# Editing a nanobody against the acetolactate synthase small subunit

A surface rich in charged side chains and exposed backbone is hard to bind, because every polar group that is buried must trade its water for a new partner. This site on the bacterial acetolactate synthase small subunit posed that problem across strands, loops and a neighboring helix.

Target sequence: MSETPNQSVLRLTVKNHPGVMSHVCGLFTRRSYNLEGIMVRPLQRTKSEHSRMWLLVNEEDKLEQIISQTSKLVDVMDVEQHAVAGSVFEETDGFFGG

Starting nanobody: QVQLVESGGGLVQPGGSLRLSCAASGFTFKYSMMTWVRQAPGKGPEWIAVIDANGNTERTDSTKGRFTISRDNAKNTLYLQMTSLKPEDTALYYCAKDLDGNGRFKYRGPGTQVTVSS

Co-folded model of the target and the binder:
Amino acid sequence: MSETPNQSVLRLTVKNHPGVMSHVCGLFTRRSYNLEGIMVRPLQRTKSEHSRMWLLVNEEDKLEQIISQTSKLVDVMDVEQHAVAGSVFEETDGFFGG
Amino acid sequence: QVQLVESGGGLVQPGGSLRLSCAASGFTFKYSMMTWVRQAPGKGPEWIAVIDANGNTERTDSTKGRFTISRDNAKNTLYLQMTSLKPEDTALYYCAKDLDGNGRFKYRGPGTQVTVSS
């Protein structure tokens, strides 16, 4: 068993509507897929009211399935997989004692 | 690497139509929100339309009813159907992705020129 699982960051663009965060968390719960971290902030420099979300996840066999299902959620506009290096989760690691 | 290549521009008379295409590679197109932007000579970029991964669209009021964004995920291609073209639509049109916090796109193509002239 690995002591430190490989991790990824899923970066989402979402409509800034009530309940979008609950929909994302609910999907992960229903699929028994742990969310190890979540950050959300508005991205509203254009005419559209969007938010950006970052999801820290362990790389498990079902990662591609969860990415596909996340992309189909109401109000989720895109999903990209990124490395943890250079992410908000790495940058804040010292704050949380990581 | 992310590549975006536009085509379909040209010279067209007022009232005419054009369909622009944007061929995409180097990323998972079907999961990506995609945007059309135009830039007229001597002016800043103007956001035209966006389409999300599920096919939902938003578009600028200034072109309301005349321009329709669409996508074909099987061909990794983004489209802009332009109708009732006017001289003020003359611009370089490009596709873009990854809007940053400053309202700029991390990736864009070189663009395709649309010139509306009698």

Numbering is sequential along each chain and follows no antibody scheme. All structures and binding effects below were computed, and none was tested experimentally.

The starting nanobody was the first baseline, meaning the best design so far, on which each trial was built and against which it was judged.

## Trial 1: Ala53Phe/Glu58His

Ala53Phe/Glu58His, both in CDR2, was predicted to destabilize the complex severely. Ala53 had made a backbone hydrogen bond with target Met77, and Glu58 a salt bridge with target Lys15. The variant could not be placed reliably, so crowding by the new phenyl ring was only a possible cause.

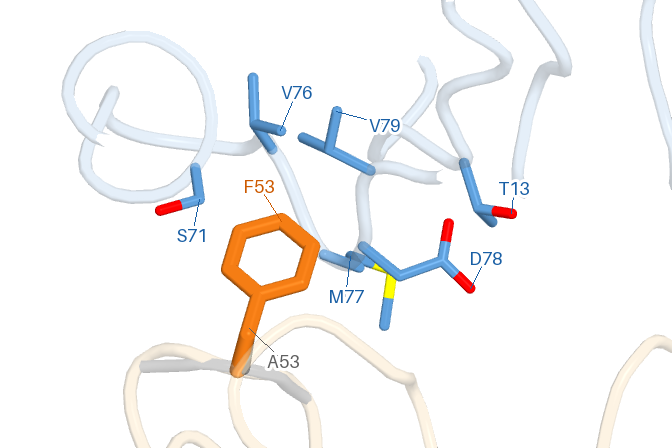
Ala53Phe laid onto the earlier pose near target Ser71, Met77 and Asp78, with the old side chain gray, the new one orange and target residues blue. Throughout, dashed lines are the polar contacts of just the one model drawn; some don't hold up in repeat predictions, and the text doesn't count them.

## Trial 2: Asn54Met/Asp98Asn

Asn54Met/Asp98Asn was predicted to bind far worse. In CDR2, Asn54 had hydrogen-bonded to the backbone of target Ser71 and Val76, while Asp98 in CDR3 had paired with target Arg11. No dependable structure emerged, but methionine lacks the amide and asparagine the charge that those interactions used.

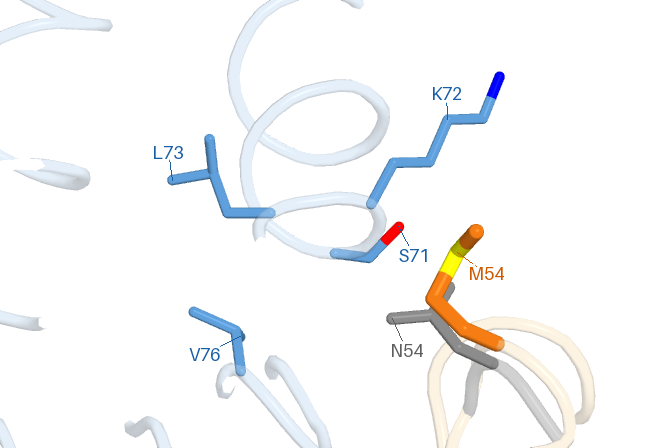
Asn54Met beside target Ser71, Lys72, Leu73 and Val76.

## Trial 3: Met33Leu/Gly101Met

Met33Leu/Gly101Met was predicted to be tolerated, with essentially no change. Leu33 in CDR1 kept methionine's packing against target Thr13, Met77 and Asp78. In CDR3, where glycine had only grazed the surface, Met101 reached target Arg41, Leu43, Arg52 and Trp54. The added contacts brought no evident net benefit, and neither edit was kept.

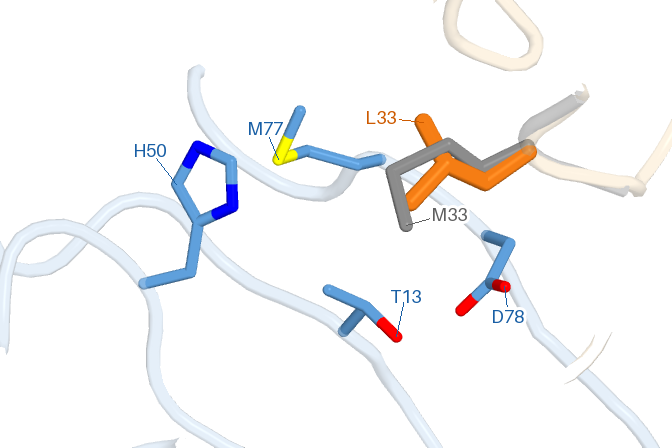
Met33Leu among target Thr13, His50, Met77 and Asp78.

## Trial 4: Tyr31Pro/Asp98Pro

Tyr31Pro/Asp98Pro was predicted to be highly damaging. Tyr31 in CDR1 had lain against the target helix and made a backbone hydrogen bond with target Val79. Proline restricts the backbone and lacks an amide hydrogen, so it may have disturbed that pairing, while also removing the charge of binder Asp98. The resulting geometry was uncertain.

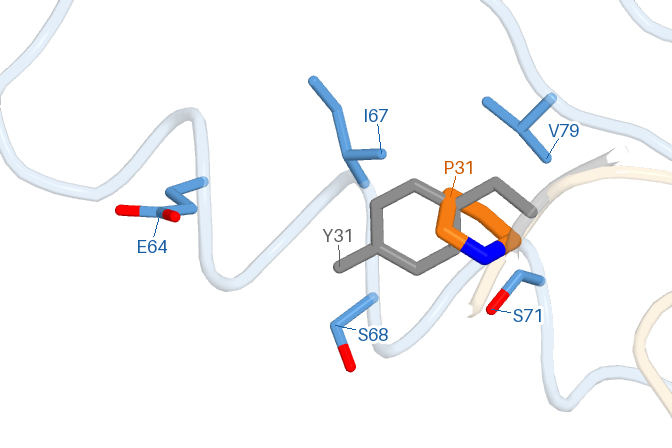
Tyr31Pro with target Ile67, Ser71 and Val79.

## Trial 5: Tyr31Asp/Ser32Thr

The CDR1 pair Tyr31Asp/Ser32Thr was expected to reduce affinity sharply. Tyr31 had covered target Ile67, Ser68 and Ser71 and hydrogen-bonded to Glu64, whereas binder Ser32 had made little contact. A carboxylate near that glutamate and isoleucine was plausibly unwelcome, though no trustworthy model was available to show it.

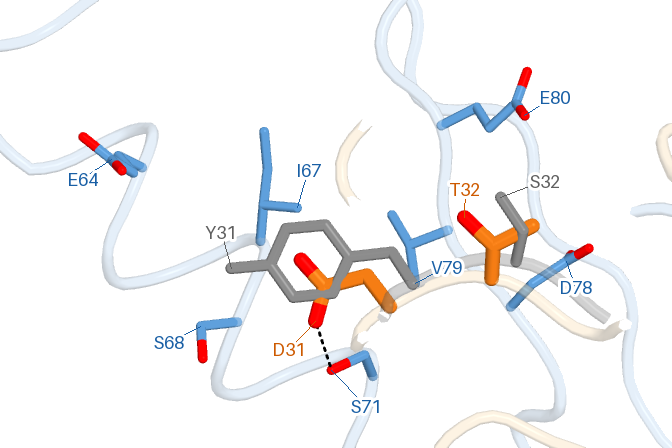
Tyr31Asp/Ser32Thr near target Glu64, Ile67, Val79 and Glu80.

## Trial 6: Met33Phe/Gly103Asp

With Met33Phe/Gly103Asp, the nanobody was predicted to bind much worse. Flexible Met33 had fitted against target Thr13, Met77 and Asp78, and Gly103 in CDR3 had brushed target Arg45. The binding mode became unclear. A rigid ring may have fitted poorly, or the loop may have needed glycine's freedom.

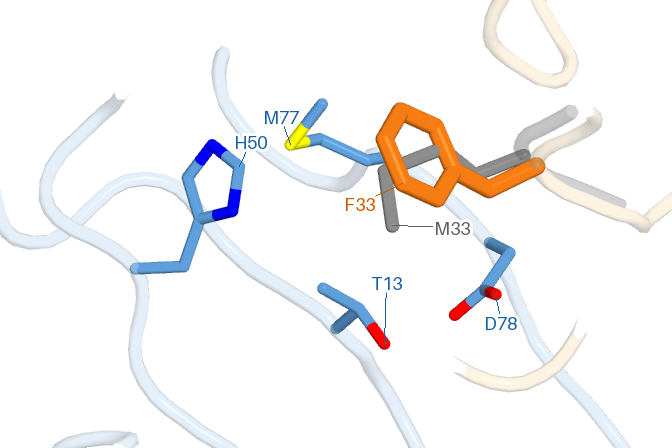
Met33Phe with target Thr13, Met77 and Asp78.

## Trial 7: Tyr31His/Asn102Gln

Tyr31His/Asn102Gln was predicted to destabilize the complex. His31 retained the helix packing and the backbone bond to target Val79 but lost the hydrogen bond to Glu64. In CDR3, residue 102 shifted its glancing contact from target Arg45 to Gln44. The missing bond was the clearest difference, but that did not establish it as the cause.

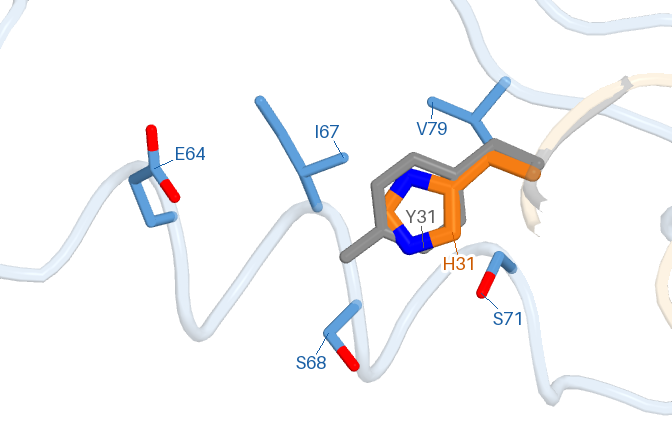
Tyr31His beside target Glu64, Ile67, Ser68 and Ser71.

## Trial 8: Asp52Phe/Glu58Leu

A large reduction in affinity was expected from Asp52Phe/Glu58Leu. Asp52 had rested against target Met77, and binder Glu58 had paired with target Lys15. Replacing both CDR2 acids with hydrophobic residues left no convincing arrangement, perhaps because of added bulk, lost charge or both.

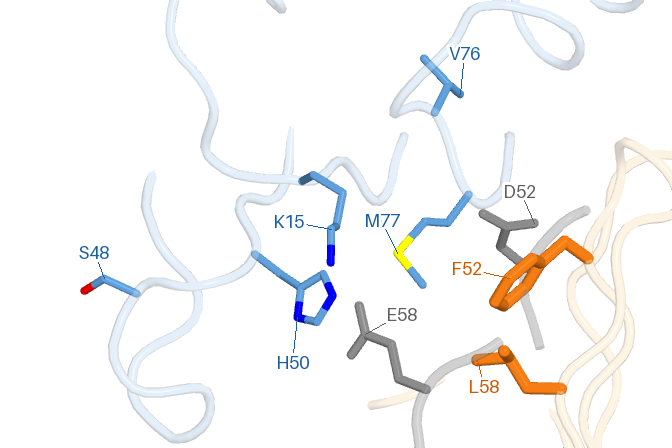
Asp52Phe/Glu58Leu near target Lys15, His50 and Met77.

## Trial 9: Tyr31Phe/Asp98Lys

Tyr31Phe/Asp98Lys was predicted to be severely damaging. Phe31 lacked the hydroxyl available to target Glu64, and Lys98 put a positive charge where aspartate had paired with target Arg11. Repulsion was a reasonable inference, although the variant's placement was unreliable and the edits were not separated.

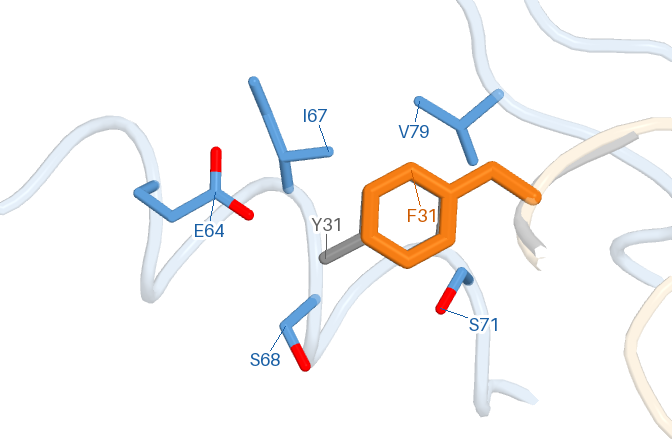
Tyr31Phe laid onto the earlier pose beside target Glu64, Ile67 and Ser71.

## Trial 10: Asn54Gln/Gly101Phe

Asn54Gln/Gly101Phe was predicted to stabilize the complex, and both edits entered the baseline. The longer Gln54 kept the hydrogen bonds to the backbone of target Ser71 and Val76 and also reached that of Leu73. Phe101 settled against target Arg41, Leu43, Arg52 and Trp54, while binder Glu58 lost its salt bridge.

Met101 had touched the same residues without a net gain, so the benefit may have come from the aromatic ring, the amide's longer reach or both.

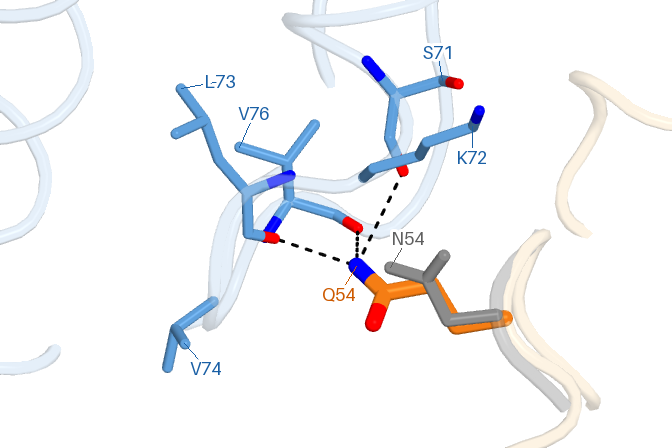
Asn54Gln with target Ser71, Lys72, Leu73 and Val76.

## Trial 11: Phe101Ile/Phe105Pro

The CDR3 pair Phe101Ile/Phe105Pro was predicted to bind worse. Ile101 still touched target Arg41 and gained a backbone hydrogen bond with Gln44, but gave up Leu43, Arg52 and Trp54. Binder residue 105 lost its faint contact with target Arg45. Reduced packing or a loop reshaped by proline could have been responsible.

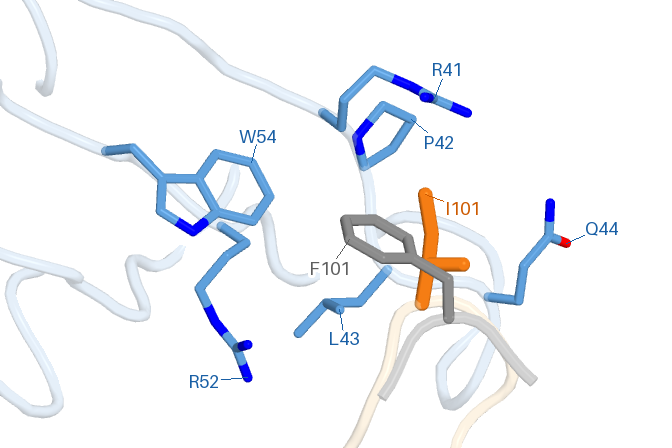
Phe101Ile among target Arg41, Leu43, Gln44, Arg52 and Trp54.

## Trial 12: Glu58Arg/Arg59Tyr

Glu58Arg/Arg59Tyr was expected to reduce affinity. These CDR2 positions made little contact before or after, so their own interactions explained little. The cost may have been indirect: binder Met33, Trp47 and Gln54 lost their contacts with target Thr13, Lys47 and Ser71, respectively.

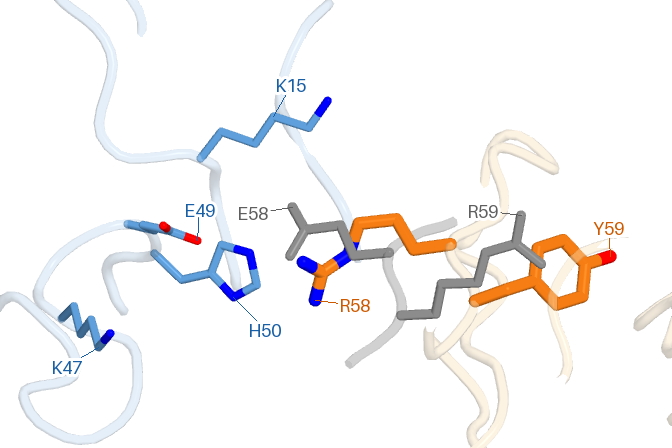
Glu58Arg/Arg59Tyr near target Lys15, Lys47, Glu49 and His50.

## Trial 13: Ala53Trp/Glu58Ser

Ala53Trp/Glu58Ser was predicted to destabilize the complex greatly. Glu58 was by now peripheral, while Ala53 still bonded to the backbone of target Met77. No reliable complex was obtained, but the result echoed trial 1 and suggested that an aromatic ring was too large where the backbones met.

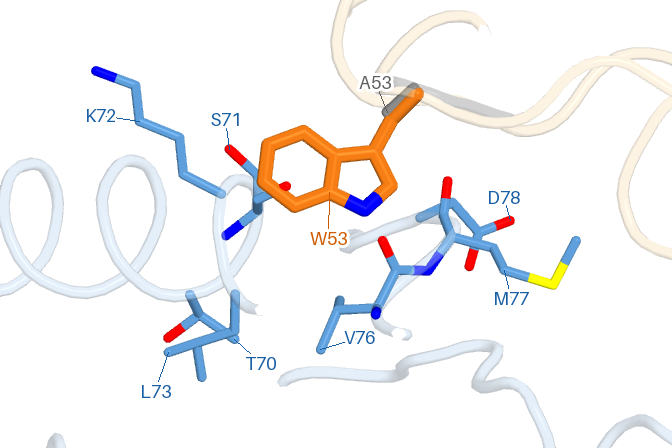
Ala53Trp laid onto the earlier pose near target Ser71, Val76 and Met77.

## Trial 14: Tyr31Met/Ala53Ile

Tyr31Met/Ala53Ile was predicted to be advantageous, and both edits were carried forward. Ile53 preserved the backbone bond and added packing against target Ser71, Met77 and Asp78, apparently filling space that alanine had left empty.

Met31 kept its contact with target Ser71 and its backbone bond to Val79, but relinquished Glu64, Ile67 and Ser68. Those contacts were therefore dispensable in this combination, though methionine itself may not have helped. Binder Gln54 also stopped touching target Lys72.

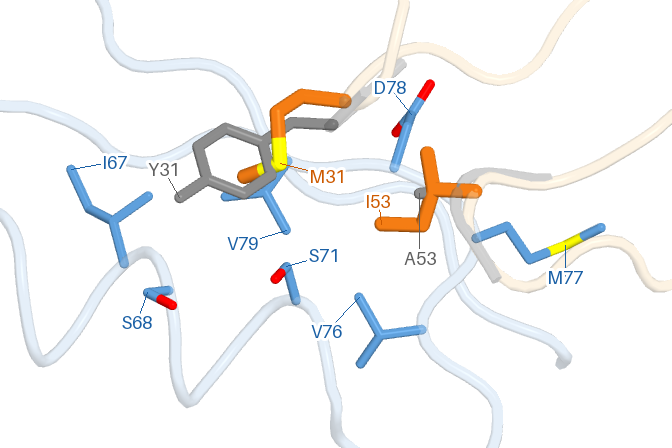
Tyr31Met/Ala53Ile with target Ser71, Met77, Asp78 and Val79.

## Trial 15: Ser32His/Met33Leu

Weaker binding was predicted for Ser32His/Met33Leu. Unlike serine, His32 lay against target Glu80 and hydrogen-bonded to it. Leu33 kept the existing packing and added a backbone hydrogen bond to target Asp78. These gains did not explain the decline. Since Leu33 had been tolerated in trial 3, histidine was the likelier liability, though the backgrounds differed.

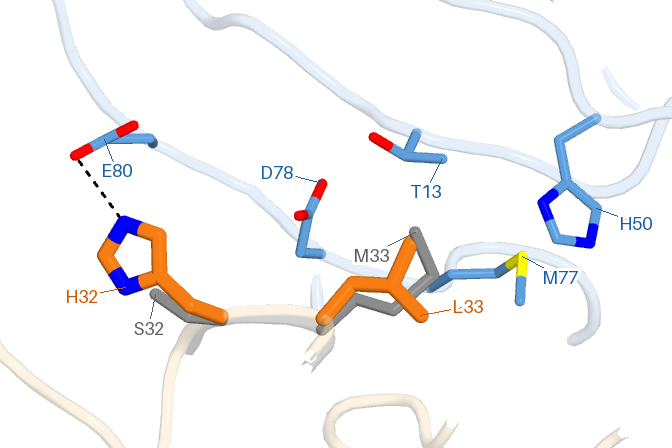
Ser32His/Met33Leu beside target Thr13, Met77, Asp78 and Glu80.

## Trial 16: Ile53Trp/Gln54Trp

Ile53Trp/Gln54Trp was expected to reduce affinity drastically. Ile53 had fitted against the target's helix and strand, and Gln54 had bonded to the backbone of target Leu73 and Val76. Adjacent indoles probably overfilled this space while removing the amide, although the variant had no well-defined position.

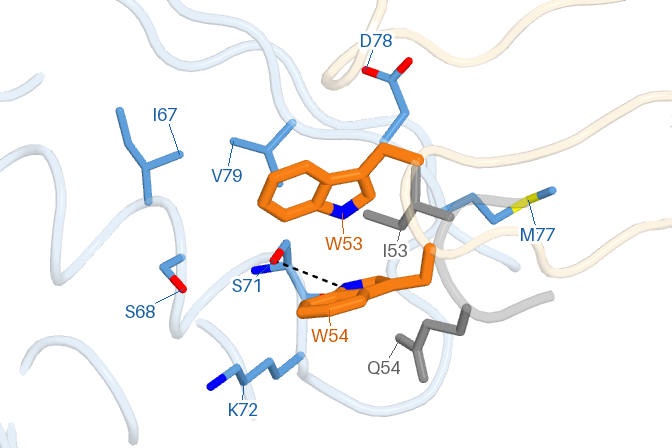
Ile53Trp/Gln54Trp near target Ser71, Lys72, Met77 and Asp78.

## Trial 17: Val50Thr/Leu99Trp

Val50Thr/Leu99Trp was expected to enhance affinity, and both edits were kept. Thr50 in CDR2 just reached target Met77, where valine had made no lasting contact. Trp99 in CDR3 retained leucine's backbone hydrogen bond to target Arg52.

The larger change was at binder Phe101, which left target Arg41, Leu43 and Arg52, packed against His50 and Met77, and gained a backbone hydrogen bond to Gln44. The benefit may thus have come from repositioning CDR3, with neither edit separately creditable.

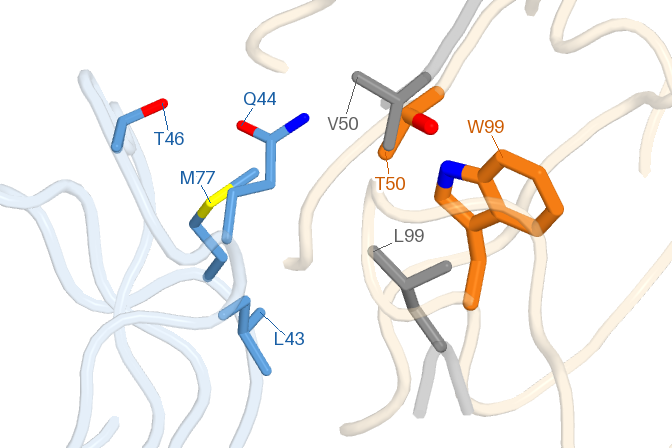
Val50Thr/Leu99Trp with target Leu43, Gln44, Thr46 and Met77.

## Tyr31Met/Val50Thr/Ala53Ile/Asn54Gln/Leu99Trp/Gly101Phe

The best design combined the edits of trials 10, 14 and 17. It had a confidently modeled interface and was predicted to bind far better than the starting nanobody.

Final sequence: QVQLVESGGGLVQPGGSLRLSCAASGFTFKMSMMTWVRQAPGKGPEWIATIDIQGNTERTDSTKGRFTISRDNAKNTLYLQMTSLKPEDTALYYCAKDWDFNGRFKYRGPGTQVTVSS

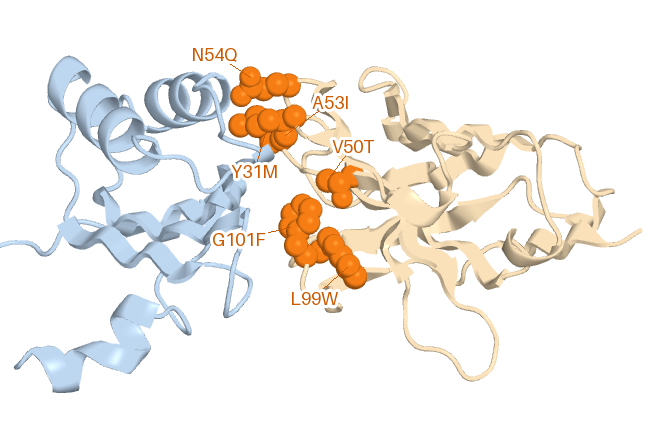
The final complex, with the target pale blue, the binder pale orange and side chains that differ from the start as orange spheres.

## What this target wants from a binder

The predictions favored backbone hydrogen bonds from binder positions 31 and 53 to target Val79 and Met77, surrounded by moderately sized nonpolar side chains: Met31, Met33 and Ile53. Target Met77 was a hub, also contacted by binder Asp52 and Phe101. An amide at binder position 54 suited the target's exposed loop backbone, and binder Lys97 and Asp98 complemented target Glu80 and Arg11.

Added aromatic bulk was favored in CDR3, at positions 99 and 101. The predictions disfavored variants with aromatic rings at binder positions 33 or 52 to 54, with proline or aspartate at 31, or without the acid at 98. Because edits came in pairs, these preferences remained inferences about individual residues.